# Shaping a minibinder against a bacterial DUF86 protein

The binder covers a helical surface on a bacterial DUF86 domain-containing protein, where a phenylalanine and several leucines lie among polar and charged side chains, many of them lysines. The binder has 63 residues and meets this surface with two helices.

Target sequence: MSEITRQKIFEKLQLLDGYLSNLKQLKKEIKSPEEFLEDFHLYGLAERYLQLSCQVVLDTLNLMIIEEACEKPEDNQEAVSILFRRKVISENLASGLEGMAGFRNILVHEYGEIDRKRVYQYLLEKLELFKDFKKEILNWLKNRSL

Starting binder: SQPMRELEDIMDWALREAREAFDRIQQEDYEAIQDLKEGVNMISITASLMIDQGEKEAAEAAQ

A model of the two together, with the target as the first chain:
Amino acid sequence: MSEITRQKIFEKLQLLDGYLSNLKQLKKEIKSPEEFLEDFHLYGLAERYLQLSCQVVLDTLNLMIIEEACEKPEDNQEAVSILFRRKVISENLASGLEGMAGFRNILVHEYGEIDRKRVYQYLLEKLELFKDFKKEILNWLKNRSL
Amino acid sequence: SQPMRELEDIMDWALREAREAFDRIQQEDYEAIQDLKEGVNMISITASLMIDQGEKEAAEAAQ
């Protein structure tokens, strides 16, 4: 693994860890679903950190594609498929990452308005996926250093 | 638990990486300071995962 690629992946994991720490704290501050849907500080911050987390995941996958000398994917969804077919990431992770390439359209309505209900759903459901991602990337880094 | 043991293996690796970097610094290879910083980051990230796993297991045991 090139030293530059290794450093970039570590920087991405550090960013993701920080974003997830912020999302975990935000989740604790929500008293009810109604509060979340009505408070732009809550749904705005949640949307922002979820998008940053998704972007870091996609960036890391593309760095892994380069390091594994895989064919160039046409889009981010193909990057997930390639890494799964090459057995770099597990089936569970690949399944959970399906559709993440379109994350902006998932969290934001056609006219740029935040889809508050979808953001709340993702806040409740996607943190475990991002934790699994960190674990699999750490294992991948470990196995390549041995 | 098996999930926690997997994290312990990652932590053991991260601690060894940091130790090796520090040993190099003690031999005046100061370029290893960046490697130590990366090792500390790996330790921190893994510790976060271990905290989360422990909370998950405690919640499951309380059910």
């Amino acid at each position: 693994m090139s030293e530059i690629t290794r450093q970039k992946i570590f920087e991405k994991l550090q960013l993701l860890d920080g974003y997830l720490s912020n999302l975990k704290q935000l989740k604790k501050e929500i008293k009810s679903p109604e509060e979340f849907l009505e408070d732009f500080h809550l749904y705005g911050l949640a949307e922002r950190y979820l998008q940053l987390s998704c972007q870091v995941v996609l960036d890391t996958l593309n760095l892994m594609i380069i390091e594994e000398a895989c064919e160039k994917p046409e889009d981010n969804q193909e990057a997930v498929s390639i890494l799964f077919r090459r057995k770099v990431i597990s089936e569970n992770l690949a399944s959970g990452l399906e559709g993440m390439a379109g994350f902006r359209n998932i969290l934001v309505h056609e006219y740029g308005e935040i889809d508050r209900k979808r953001v709340y759903q993702y806040l409740l459901e996607k943190l475990e996926l991002f934790k699994d991602f960190k674990k699999e990337i750490l294992n991948w880094l470990k196995n390549r250093s041995l | 638990s098996q999930p926690m043991r997997e994290l312990e293996d990652i932590m053991d690796w991260a601690l060894r990486e940091a130790r090796e970097a520090f040993d190099r610094i003690q031999q005046e290879d100061y370029e290893a300071i960046q490697d130590l910083k990366e090792g500390v980051n790996m330790i921190s990230i893994t510790a976060s995962l271990m905290i989360d796993q422990g909370e998950k297991e405690a919640a499951e045991a309380a059910q």

All structures and binding outcomes here are computer predictions, with no measurement behind them. Each design is made from, and compared with, the best so far, called the incumbent. Target residues are marked as such, and all others belong to the binder.

## The edges of the hydrophobic patch

Q: W13, on helix 1, rests against target L141 and K142 and hydrogen-bonds to target S145. What does W13→Q do?

A: The design ranks lower. Glutamine touches target K142 and bonds to its backbone, but gives up the other two partners, and E17 loses its salt bridge to target R6. New contacts by N41 and M42 apparently cannot replace the broad ring.

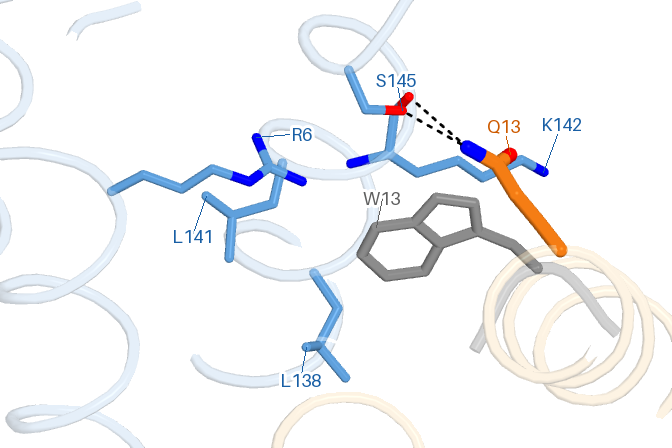
W13→Q near target L141, K142 and S145, with the old side chain gray, the new one orange and target residues blue. These views use one predicted model apiece and draw its polar contacts as dashes; the text goes by what most predictions agree on, which may be fewer bonds.

Q: L49, on helix 2, lies along target K131, K134 and K135. What if L49→Y accompanies W13→Y, which changes the ring beside target L141?

A: This is a poorer predicted binder. It docks differently, with Y13 near target S2, E3 and I4, and Y49 against target N62, I65, I66 and K72. The original fit may not accommodate one or both tyrosines.

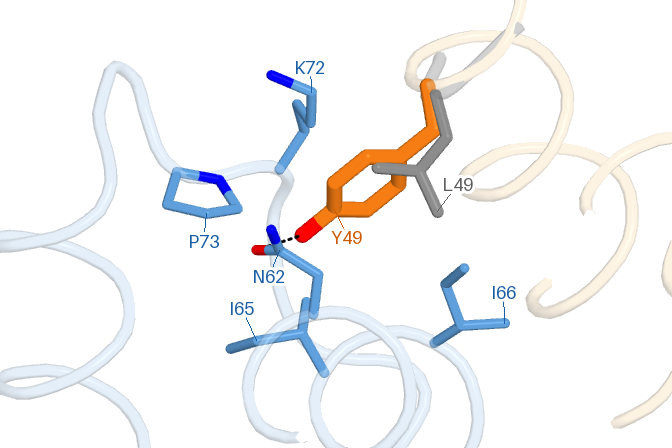
L49→Y near target N62, I65, I66 and K72, with the old binder overlaid on the new pose.

Q: D35 sits near the similarly charged target E3, while I45 touches target L13 and D17. How do D35→H and I45→V fare?

A: The pair ranks higher and becomes the incumbent. H35 only grazes target E3, and V45 stays against target D17. Relief of charge repulsion is a plausible reason, although the smaller valine could also contribute.

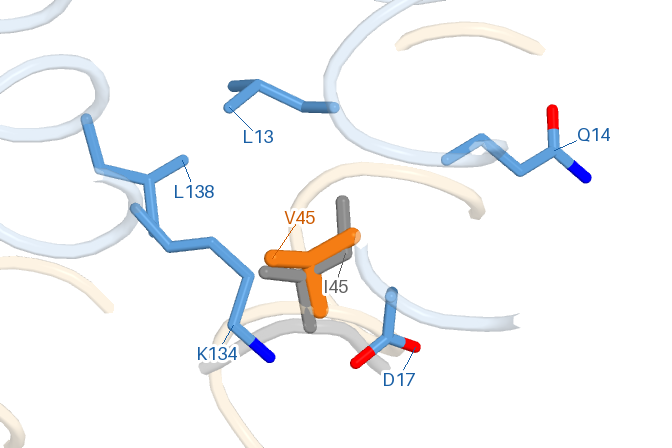
I45→V among target L13, Q14, D17, K134 and L138.

## Helix 1 around target K135

Q: I10 contacts target L138 and N139, and K56 forms a salt bridge with target E128. What follows from I10→R with K56→R?

A: The design ranks far lower, and no reliable placement on the target emerges. Since position 56 keeps its charge, the likelier cause is an arginine forced against target L138, though neither mutation is tested alone.

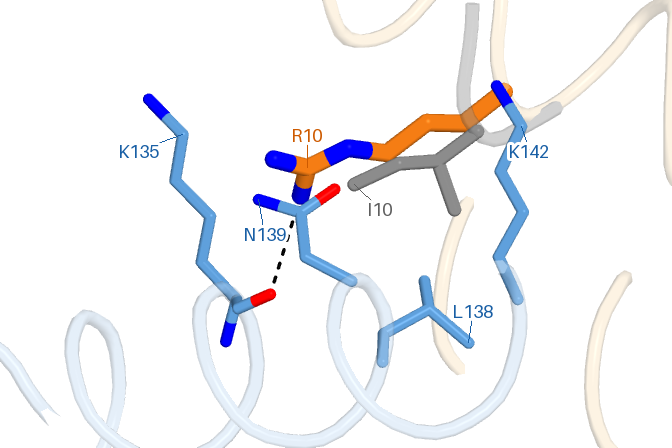
I10→R with target K135, L138, N139 and K142.

Q: L7 leans on target K135. What happens with L7→R?

A: The result is a much poorer predicted binder, whose position on the target is uncertain. Leucine can lie along the hydrocarbon stem of a lysine, whereas arginine probably repels its positive tip.

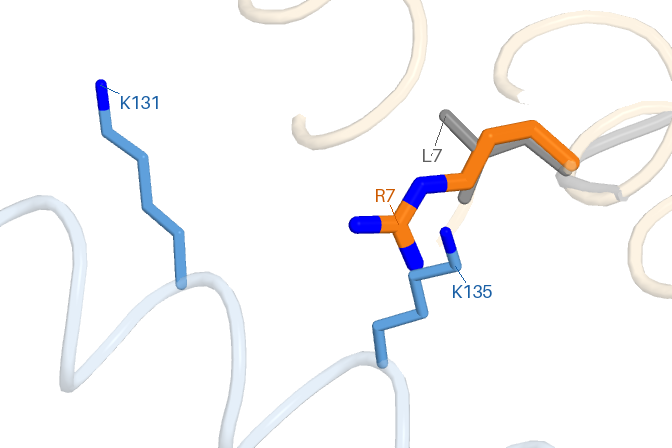
L7→R overlaid on the earlier design's pose, beside target K131 and K135.

Q: E6 both rests against target K135 and pairs with its charge. Does E6→D matter?

A: It ranks about level, and the incumbent stays. The shorter aspartate keeps the salt bridge without the packing, suggesting that this packing adds little.

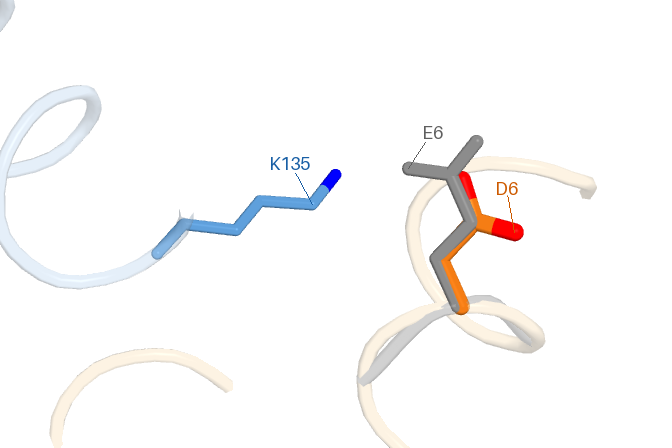
E6→D beside target K135.

## Helix 2, from target F10 to the lysines

Q: M42 touches target F10, and E55 forms a salt bridge with target K24. What do M42→Y and E55→D do together?

A: They make a poorer predicted binder. Y42 reaches target F10, L13, L138 and L141, but D55 has no lasting partner. Other contacts shift, and the links from E17 to target R6 and N41 to target Q14 break. Crowding by tyrosine or the loss at position 55 could be responsible.

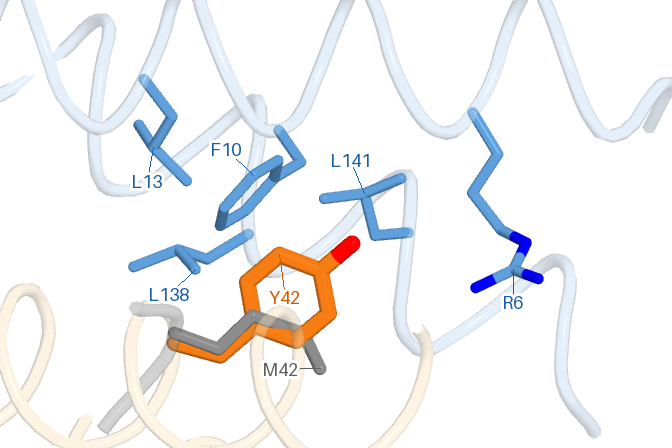
M42→Y among target R6, F10, L13, L138 and L141.

Q: N41 touches and hydrogen-bonds to target Q14, while K56 pairs with target E128. How do N41→Q and K56→N compare?

A: Predicted binding is essentially unchanged, and neither is kept. Q41 preserves both interactions with target Q14, while N56 hardly reaches target E128. That outlying salt bridge seems dispensable, unless the mutations offset each other.

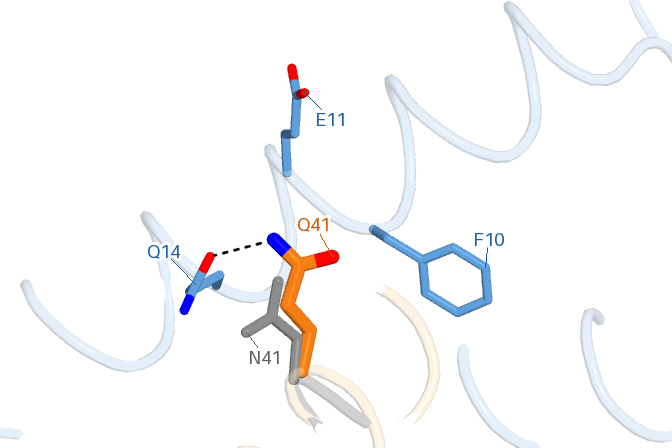
N41→Q near target F10, E11 and Q14.

Q: What if N41→I replaces the amide that bonds to target Q14 with a branched hydrocarbon?

A: The design ranks far higher and takes over as incumbent. I41 lies against target F10 as well as Q14. E38, M42 and V45 gain contacts with target R6, L138 and K134, respectively, while E17 loses its salt bridge. Covering the phenylalanine likely outweighs the lost polar interactions.

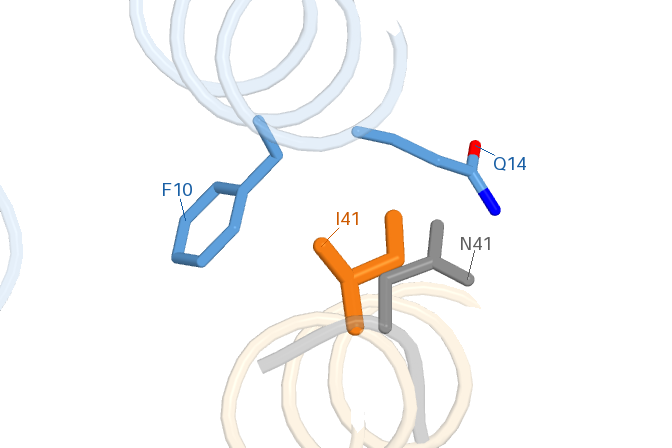
N41→I beside target F10 and Q14.

Q: L49 lies among target K131, K134 and K135. What is the effect of L49→E?

A: This is a far poorer predicted binder. Glutamate forms a salt bridge with target K134 but leaves the other two lysines, and L7, W13 and D52 also lose interactions. Despite their charge, these lysines seem to offer position 49 a nonpolar surface made of their stems.

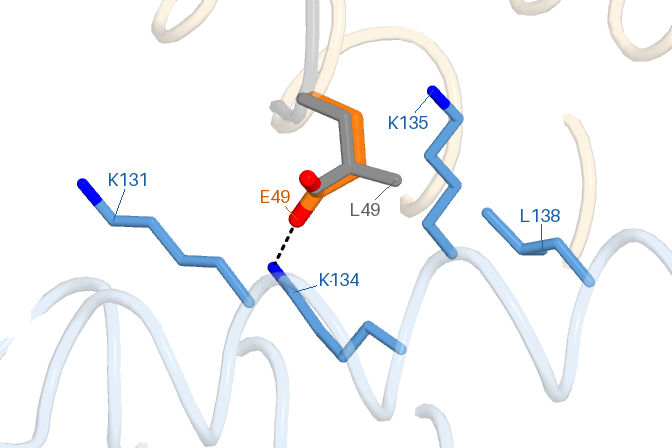
L49→E among target K131, K134, K135 and L138.

## Around target L138 and F10

Q: I10 sits on target L138 and N139. How does the larger side chain of I10→F fare?

A: It ranks lower. The ring keeps both partners and adds target K142, but L7 parts from target K135 and M42 from target L138. The extra bulk probably disturbs its neighbours' fit.

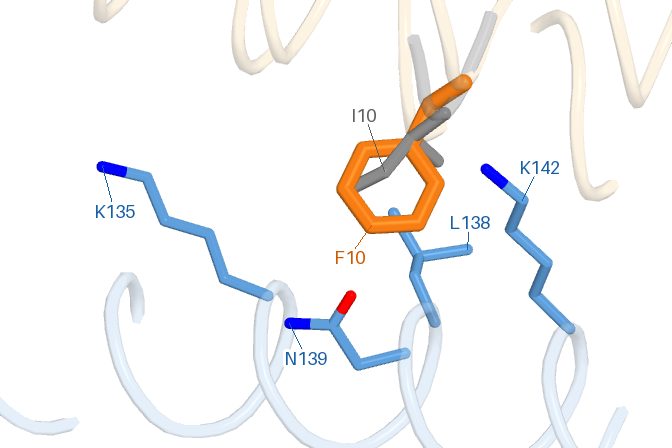
I10→F with target K135, L138, N139 and K142.

Q: E38 touches target F10 and forms a salt bridge with target R6, close to the acidic target E3. What if E38→N is combined with I10→L, beside target L138 and N139?

A: The combination is a poorer predicted binder. L10 keeps isoleucine's partners, whereas N38 retains only target F10. Losing the salt bridge may cost more than easing the repulsion gains, though leucine's shape could also matter.

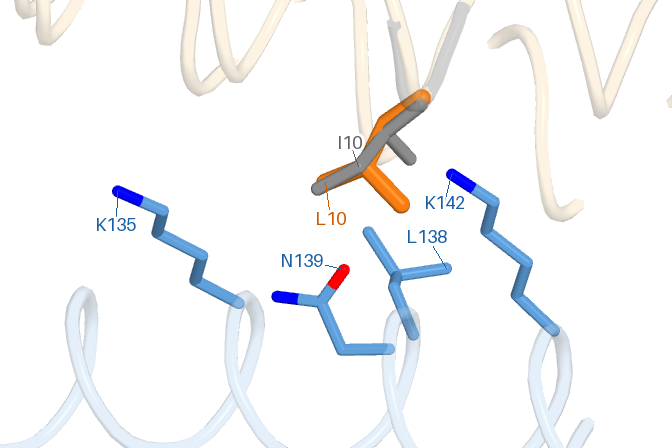
I10→L near target K135, L138, N139 and K142.

Q: T46 just brushes target L138. What comes of T46→V, which trades a hydroxyl for a methyl?

A: The two designs rank about equally, so T46 stays. Valine does settle against target L138, and the contacts do not explain why this brings no gain.

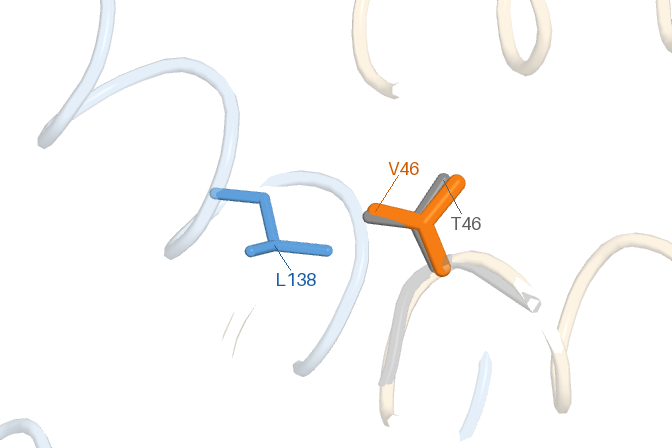
T46→V beside target L138.

Q: W13 covers target L141, K142 and S145, and I41 meets target F10 and Q14. Where do W13→E and I41→M leave the design?

A: It ranks much lower. E13 touches only target K142, while M41 keeps both partners. Loss of the tryptophan is a likely cause, consistent with W13→Q, but the more flexible methionine may share the blame.

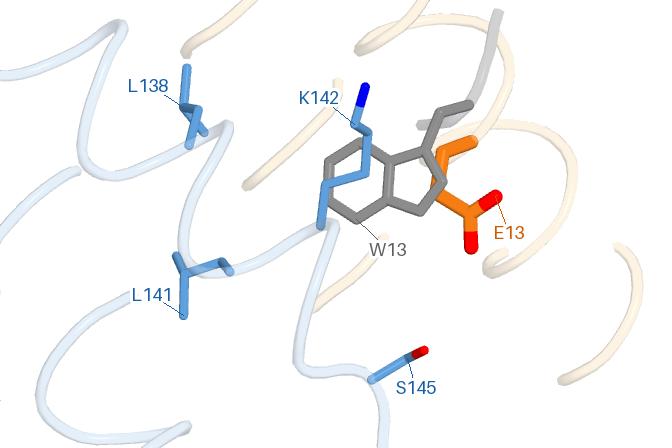
W13→E near target L138, L141, K142 and S145.

Q: E38 pairs with target R6, I41 touches target Q14, and both contact target F10. What about E38→I with I41→Y?

A: A far poorer predicted binder results. I38 meets target Q7 and F10 but cannot form the salt bridge, and Y41 holds only target Q14. Either loss could matter, and added contacts by W13 and H35 apparently do not compensate.

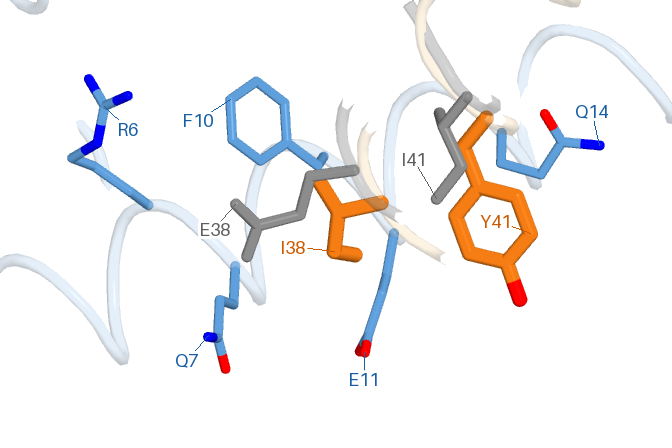
E38→I and I41→Y among target R6, Q7, F10, E11 and Q14.

Q: M42 lies against target F10 and L138. What does trimming it with M42→A do?

A: This is a better predicted binder and the new incumbent. Alanine scarcely reaches either residue, but E17 regains its salt bridge with target R6, and E38 is no longer close to target E3. A small side chain may let the helices seat more comfortably, which also fits the lower rank of the design carrying Y42.

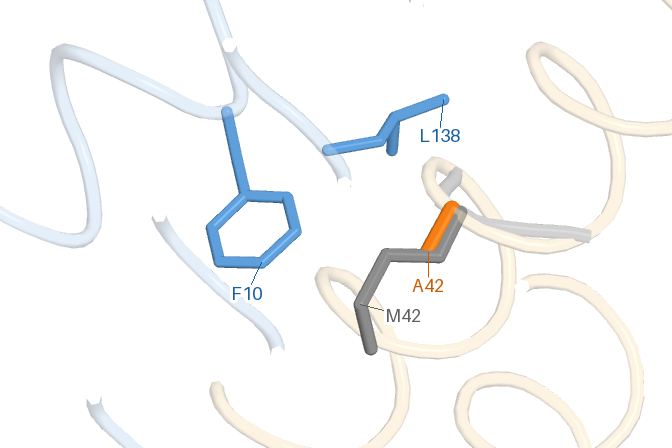
M42→A beside target F10 and L138.

## The polar rim

Q: S44 makes only glancing contact with target D17. What changes with S44→N?

A: The ranking hardly moves, and S44 is retained. Asparagine adds a hydrogen bond to target D17, which may simply replace one made with water.

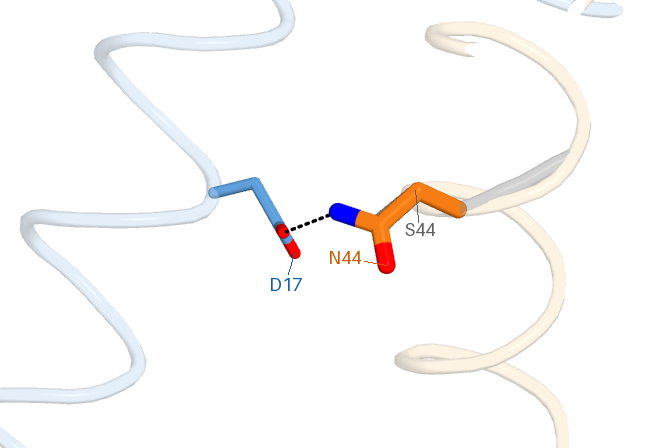
S44→N beside target D17.

Q: E6 still lies against target K135 in a salt bridge. How does E6→D behave with I41 and A42 present?

A: Again it ranks level with the incumbent and is not kept. The salt bridge survives without the packing, so either acid seems to serve.

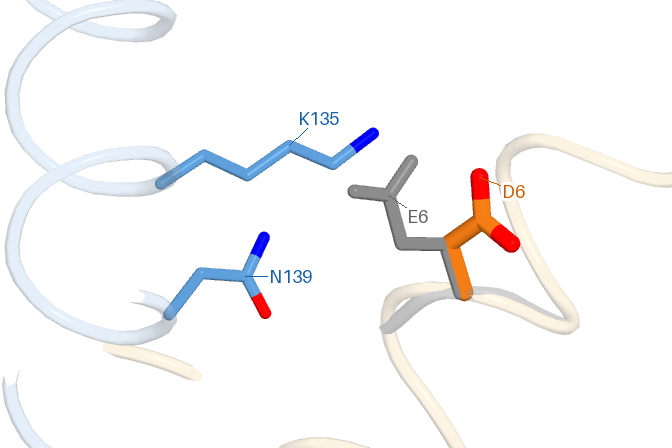
E6→D near target K135 and N139.

## The whole interface

The best design carries D35→H, N41→I, M42→A and I45→V. It is a far better predicted binder than the start, and its interface is modelled with confidence.

Final binder: SQPMRELEDIMDWALREAREAFDRIQQEDYEAIQHLKEGVIAISVTASLMIDQGEKEAAEAAQ

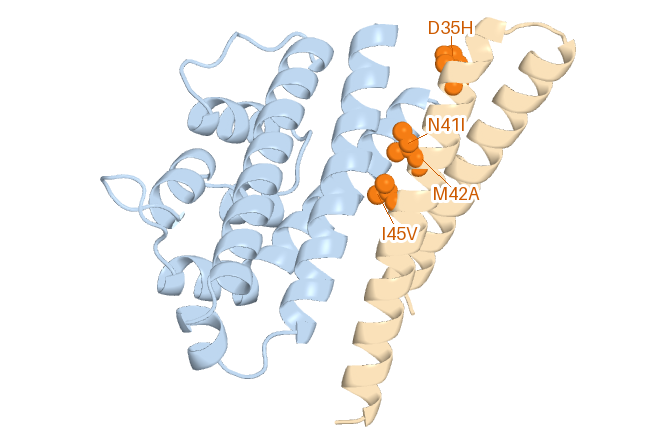
The final complex, with the target pale blue, the binder pale orange and side chains that differ from the start as orange spheres.

The predictions favor well-fitted nonpolar side chains across the interface: isoleucine at 41 over target F10, isoleucine at 10 on target L138, tryptophan at 13 against target L141 and K142, and leucines at 7 and 49 along the target's lysine stems. Position 42 does best small, as alanine. H35 and V45 are supported only as a pair.

Around this core, the favored design places acids at 17 and 38 by target R6, at 6 by target K135, and at 52 and 55 by target K24, although their separate contributions are not established. Extra contacts at 44 and 46 bring no clear predicted gain.

The predictions argue against arginine at 7, glutamate at 49, added bulk at 10 and loss of the tryptophan at 13. Less certainly, since these mutations come in pairs, they also discourage tyrosine at 41, 42 or 49 and removal of the acid at 38.